Minibinder design against an Oribacterium HIT domain-containing protein

An isoleucine on a helix near the target's N terminus sits at the center of this site, surrounded by binder side chains. The target is a HIT domain-containing protein from Oribacterium, and the binder is an 84-residue minibinder. All structures and outcomes here are computed rather than measured, so experiments could tell a different story.

Target sequence: MSADCIFCKIANGEIPAKTIYEDADFRVILDIAPGTPGHALILPKSHGEDLFSLDDAVLQKVFPLAKRVAKAIMKATGAKGCNIVQNNGEVAGQTVHHFHVHIIPRFGTEGNIVSWNPSGYADGEMEVLQEKMVKELHG

Starting design: NLNRMRRYKKMKKELEEIHQKFLGGASREEIKAGFRRLLRKYPEFEEQVPMEMVPLFKKLKMSREQQDEITSALVDVLKELRAQ

That isoleucine is Ile6. At the start, binder helix 3 lies against it and reaches the target loops carrying Ile15, Lys18 and Ile32. Helix 4 also covers Ile6 and Ile15 and adds hydrogen bonds. Every swap is made in the binder, and each candidate is built on and compared with the best design so far.

1. Gln48→Tyr ranks better than the starting design and is carried forward. The glutamine, on helix 3, only grazes target Lys18 and Ile32, whereas tyrosine rests against both. Its broad ring plausibly suits the isoleucine and the hydrocarbon stem of the lysine, giving this position a steadier hold.

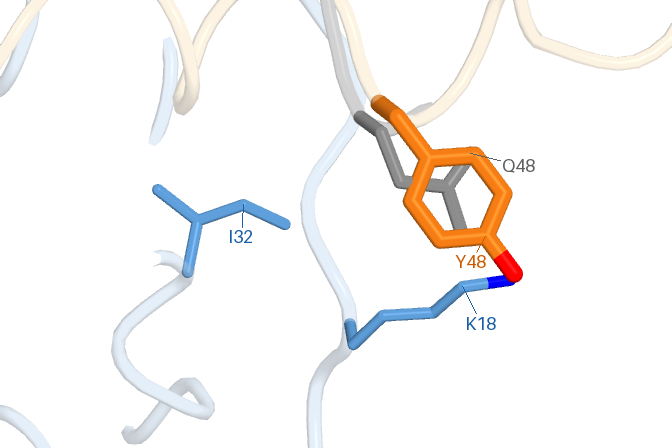
Gln48→Tyr beside Lys18 and Ile32, with the old side chain gray, the new one orange and target residues blue. Only one of the repeated predictions is pictured each time, with dashes for its possible hydrogen bonds; the text follows the consensus of the predictions, so the two can differ.

2. Pro55→His is predicted to stabilize the complex and is kept. On helix 3, proline's contact with target Ile32 gives way to a hydrogen bond with Asp31 and packing against Ala33, while neighboring contacts shift. The gain need not come from the new bond: proline lacks the backbone NH that a helix uses, so simply removing it may help.

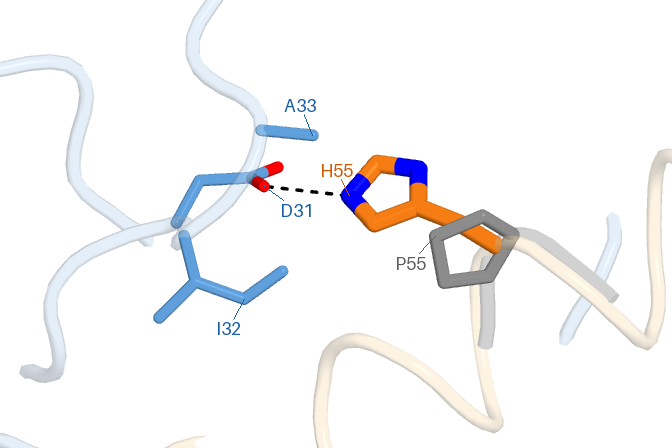
Pro55→His with target Asp31, Ile32 and Ala33.

3. With Val54→Ile and Gln67→Ser, the candidate ranks far worse and is dropped. Isoleucine on helix 3 meets the same target residues as valine: Ile6, Phe7 and Val96. The shorter serine on helix 4 loses glutamine's hydrogen bond to the target's Thr95 backbone, and binder His55 loses its bond to Asp31. Lost reach or crowding could be responsible, but the swaps are not tested separately.

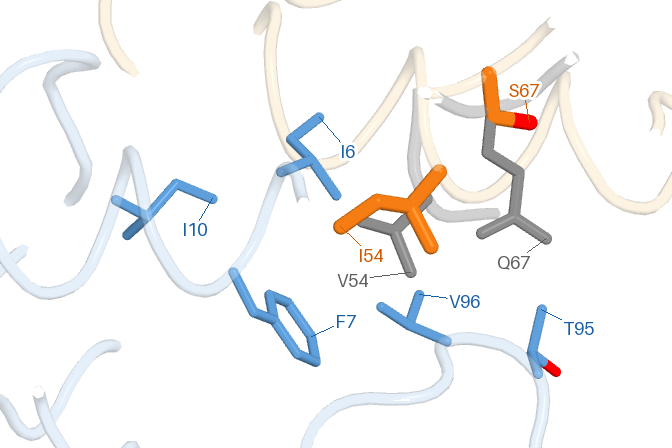
Val54→Ile and Gln67→Ser with target Ile6, Phe7, Ile10, Thr95 and Val96.

4. Pro50→Val with Thr71→Tyr is much less likely to bind, by the model, and neither swap is kept. Beforehand, Pro50 on helix 3 lies against target Ile10 and Ile15, and Thr71 on helix 4 against Ile6. The altered binder cannot be placed reliably on the target, so crowding by the new side chains is only a guess.

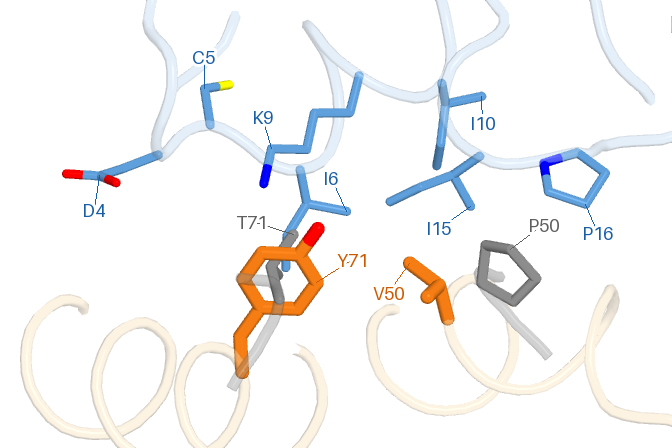
Pro50→Val and Thr71→Tyr with target residues including Ile6, Ile10 and Ile15.

5. Tyr48→Ile with Lys58→Thr, both on helix 3, leaves the ranking about the same and is not adopted. Isoleucine retains target Ile32 but lets go of Lys18, while threonine replaces lysine's packing against target Thr95 with a hydrogen bond. The swaps may each be neutral, or they may offset one another.

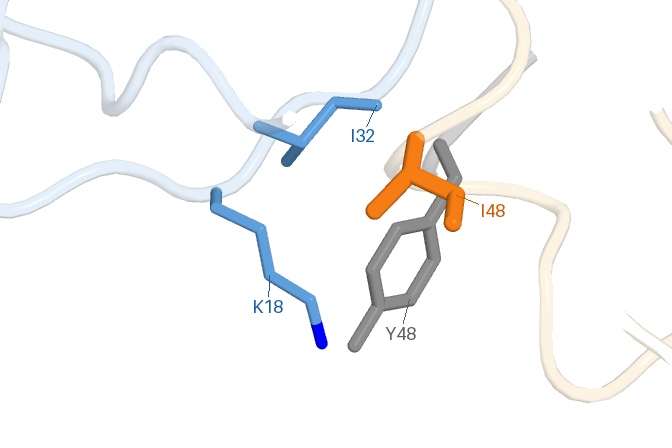
Tyr48→Ile with target Lys18 and Ile32.

6. Pro50→Met is expected to reduce affinity sharply, so proline stays. Methionine keeps target Ile10 and Ile15 and adds Pro16, and binder Arg64 gains a hydrogen bond to target His97. These added contacts do not explain the loss. One inference is that a long side chain here keeps helix 3 from seating comfortably.

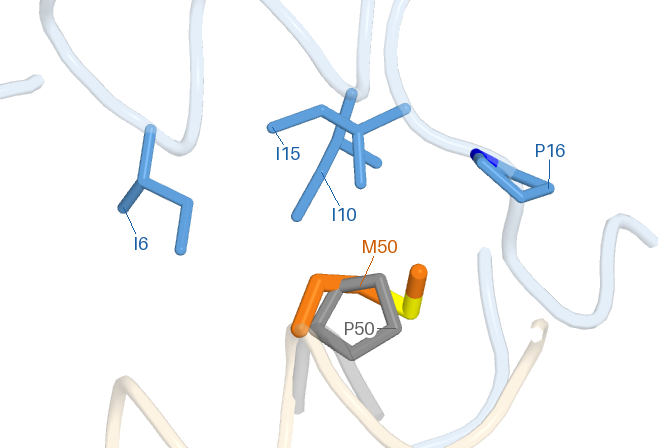
Pro50→Met with target Ile6, Ile10, Ile15 and Pro16.

7. Met51→Phe ranks worse and is set aside. From helix 3, methionine nestles among target Phe7, Ile29, Asp31, Ile32 and Leu41. The ring picks up Leu30 but loses Phe7 and Leu41. Nearby, binder Tyr48 parts from Lys18, Glu52 parts from Ile32, and His55 loses its bond to Asp31. A flexible chain probably fits this largely hydrophobic pocket better than a rigid ring.

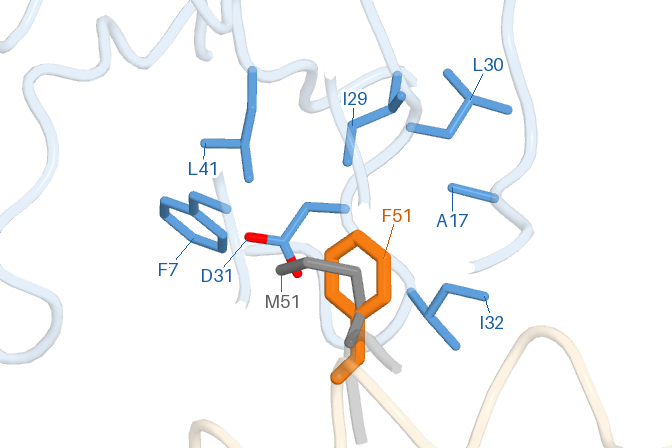
Met51→Phe with target residues including Phe7, Ile29, Leu30, Ile32 and Leu41.

8. His55→Asp makes little difference to predicted affinity, and histidine remains. Aspartate gives up the hydrogen bond to target Asp31 and the contact with Ala33, and merely brushes Ile32. Those interactions thus look dispensable, which suggests that the earlier gain at this position comes mainly from removing proline.

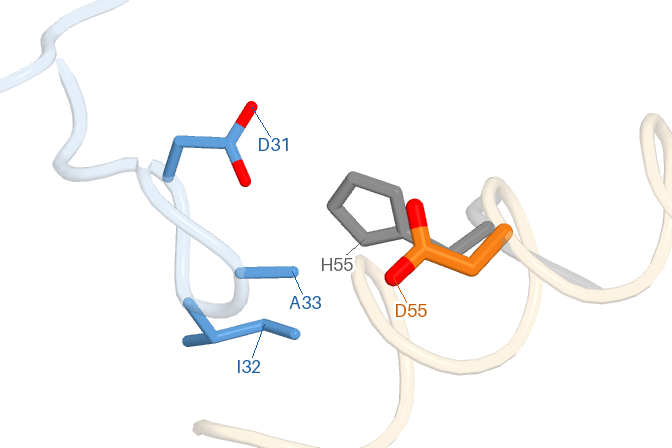
His55→Asp with target Asp31, Ile32 and Ala33.

9. Together, Pro50→Gly and Arg64→Ser are predicted to stabilize the complex, and both join the best design so far. Where proline presses on target Ile10 and Ile15, glycine only skims them and Ile6. On helix 4, serine loses most of arginine's contact with target His97, along with an internal salt bridge to binder Glu49. Less bulk or the removal of another proline may let helix 3 settle, though neither swap can be credited alone.

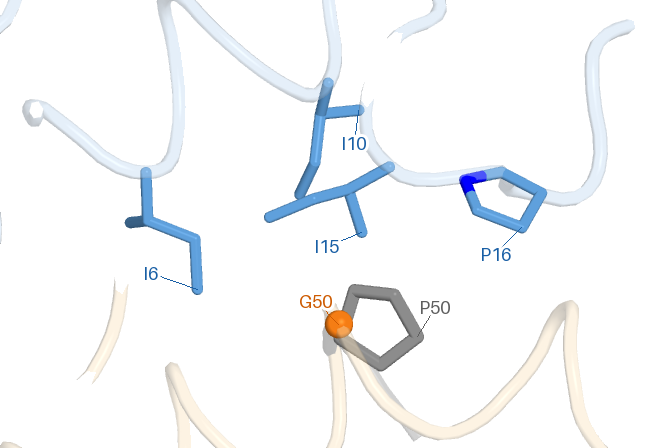
Pro50→Gly with target Ile6, Ile10, Ile15 and Pro16.

10. Tyr48→Asp ranks about level with the best design so far and is not taken up. Tyrosine's packing against target Lys18 and Ile32 is exchanged for a salt bridge to Lys18. The charge pair appears to make up for the lost ring.

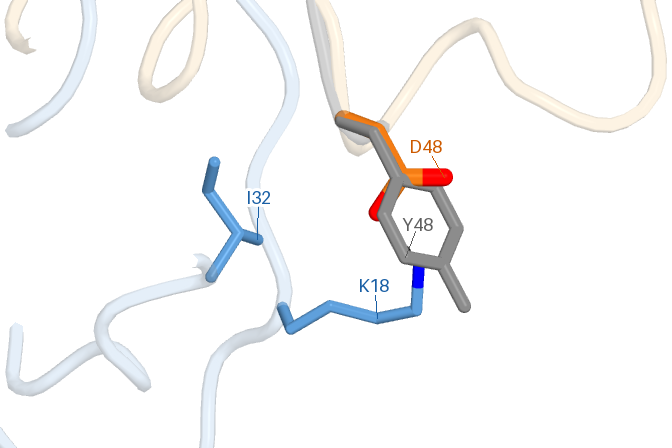
Tyr48→Asp with target Lys18 and Ile32.

11. After Leu74→Met, the design is about as likely to bind, by the model, so leucine stays on helix 4. Methionine has a looser contact with target Ile15, and binder Asp68 loses its hydrogen bond to target Ser2. Neither interaction seems decisive.

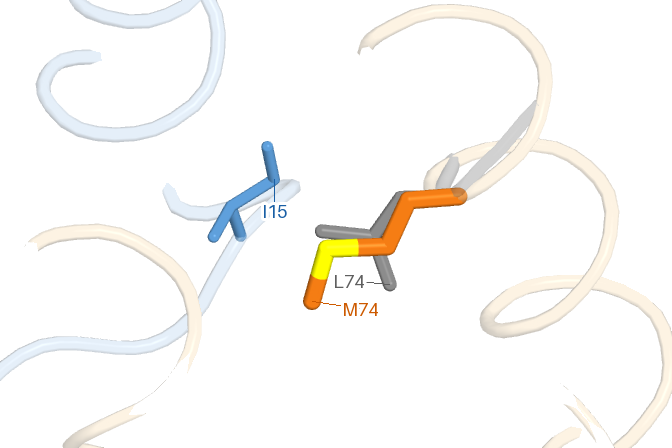
Leu74→Met with target Ile15.

12. Gly50→Val with Glu52→Trp is predicted to destabilize the complex greatly, and both helix 3 swaps are discarded. Valine presses against target Ile6, Ile10, Ile15 and Ala17, where glycine makes light contact at most. Tryptophan engages target Ile32 less than glutamate does, and binder His55 loses its bond to Asp31. Bulk at position 50 is a reasonable suspect given candidate 6, but tryptophan may contribute.

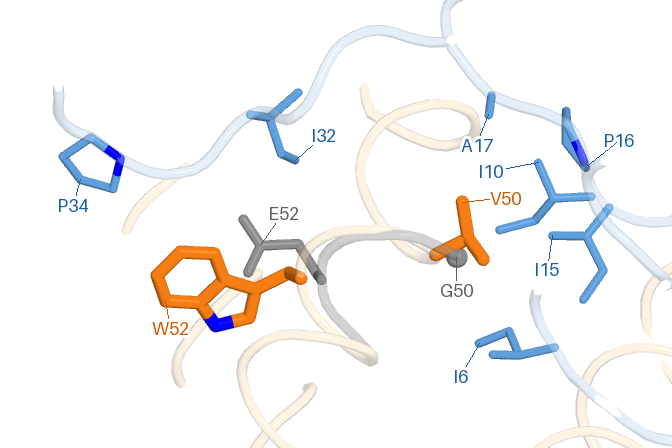
Gly50→Val and Glu52→Trp with target residues including Ile6, Ile10, Ile15, Ala17 and Ile32.

13. Tyr48→Glu is expected to leave affinity essentially unchanged, and tyrosine is retained. Like aspartate, glutamate forms a salt bridge with target Lys18 in place of the ring's contacts with Lys18 and Ile32. The flexible lysine can apparently pair with an acid of either length.

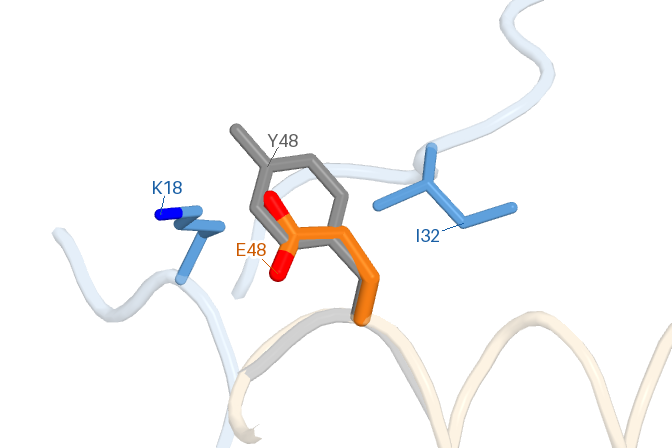
Tyr48→Glu with target Lys18 and Ile32.

14. The candidate carrying Glu46→Val and Glu47→Trp ranks far worse and goes no further. On helix 3, Glu46 normally touches target Pro16, while Glu47 lies against Ala17 and Lys18 and forms a salt bridge with the lysine. Neither replacement holds a consistent target contact, and binder Asp68 loses its bond to Ser2. Losing the salt bridge is a plausible cause, although the pair does not isolate it.

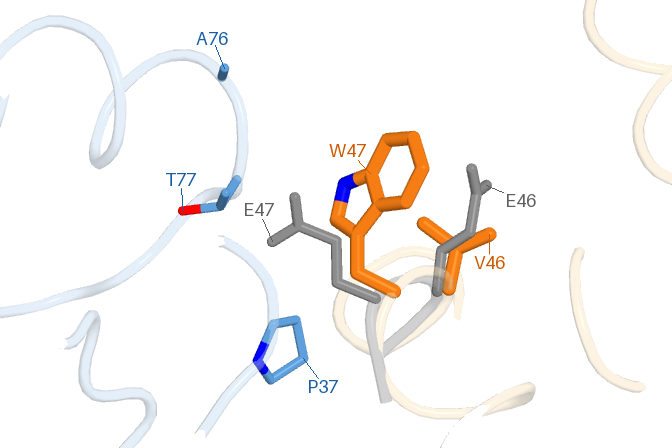
Glu46→Val and Glu47→Trp, with the old binder laid onto the new pose and target Pro37, Ala76 and Thr77 drawn.

15. Glu46→Leu has little effect on the predicted stability of the complex and is not kept. Leucine rests on target Pro16 as glutamate does. This contact seems not to need a charge, which points tentatively to position 47 in the previous result.

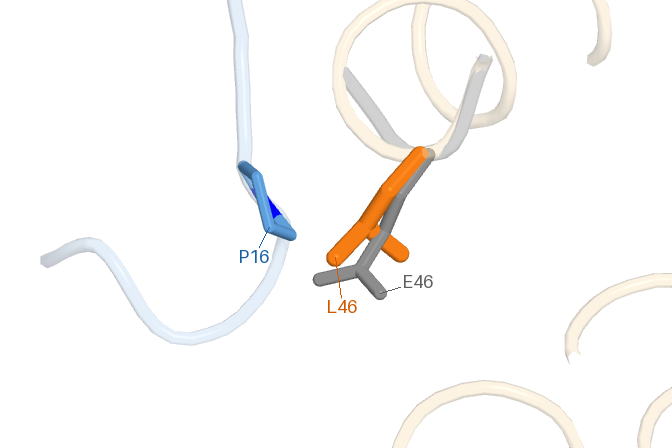
Glu46→Leu with target Pro16.

16. Glu46→Arg with Val75→Ser ranks about the same, leaving the best design so far in place. Arginine scarcely reaches target Pro16. On helix 4, serine keeps valine's contact with target Lys9 but loses Ile15, and binder Lys79 comes close to the similarly charged Lys9. The contacts look poorer and do not explain why the ranking holds.

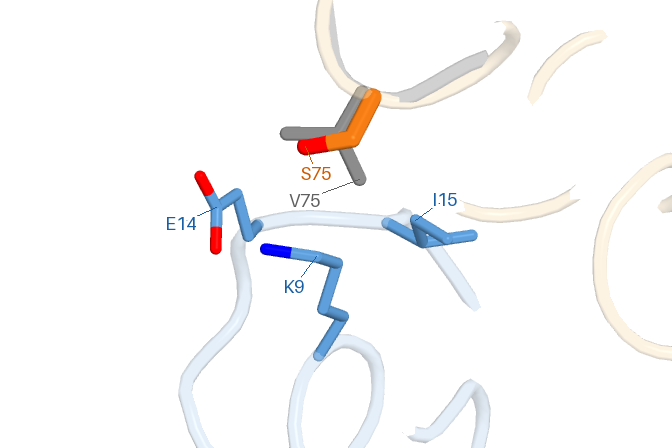
Val75→Ser with target Lys9, Glu14 and Ile15.

17. Met51→Phe, now in the design containing Gly50 and Ser64, is expected to reduce affinity and is rejected. This time the ring retains target Leu41 along with Ile29, Asp31 and Ile32. It again loses Phe7, and binder His55 again loses its bond to Asp31. The repeat supports the inference that this pocket prefers methionine's shape.

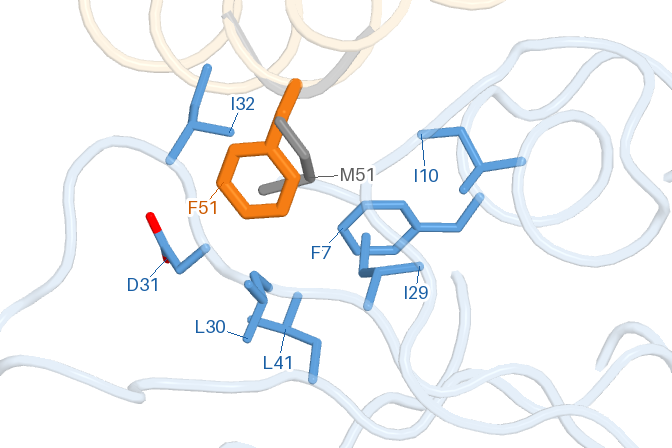
Met51→Phe with target residues including Phe7, Ile29, Asp31, Ile32 and Leu41.

The best design overall is candidate 9, which combines Gln48→Tyr, Pro50→Gly, Pro55→His and Arg64→Ser. It ranks far better than the start, and its interface is predicted with confidence.

Final design: NLNRMRRYKKMKKELEEIHQKFLGGASREEIKAGFRRLLRKYPEFEEYVGMEMVHLFKKLKMSSEQQDEITSALVDVLKELRAQ

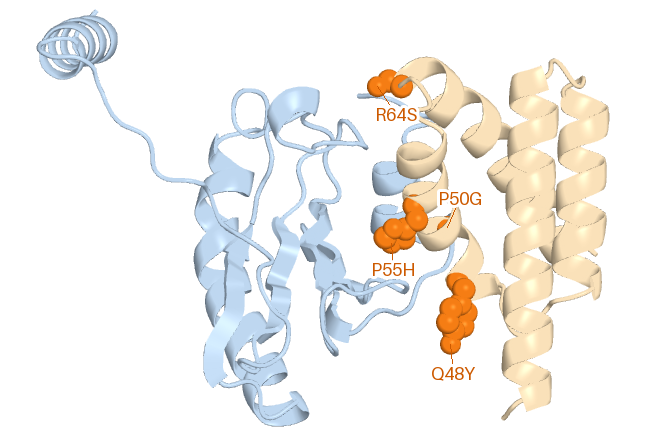
The final complex, with the target pale blue, the binder pale orange and side chains that differ from the start as orange spheres.

The predictions favor a hydrophobic center with polar contacts around it. Binder Met53, Val54, Phe57 and Thr71 surround target Ile6, while Leu74, Val75 and Leu78 cover Ile15. Flexible Met51 fills the pocket between target Phe7, Ile29, Ile32 and Leu41. Binder Glu47 pairs with target Lys18, and Gln67 reaches the Thr95 backbone. Both look worth preserving, though the evidence comes from paired swaps.

Binder position 48 does well with a definite contact, whether a ring against target Lys18 and Ile32 or an acid paired with Lys18. Position 55 accepts histidine or aspartate in place of proline, and position 46 tolerates leucine and, in a paired swap, arginine. Position 50 appears to need very little bulk: every candidate with methionine or valine there ranks far worse, even when it adds contacts. The predictions therefore favor keeping position 50 small, avoiding phenylalanine at 51 and proline at 55, and leaving the polar anchors at 47 and 67 intact.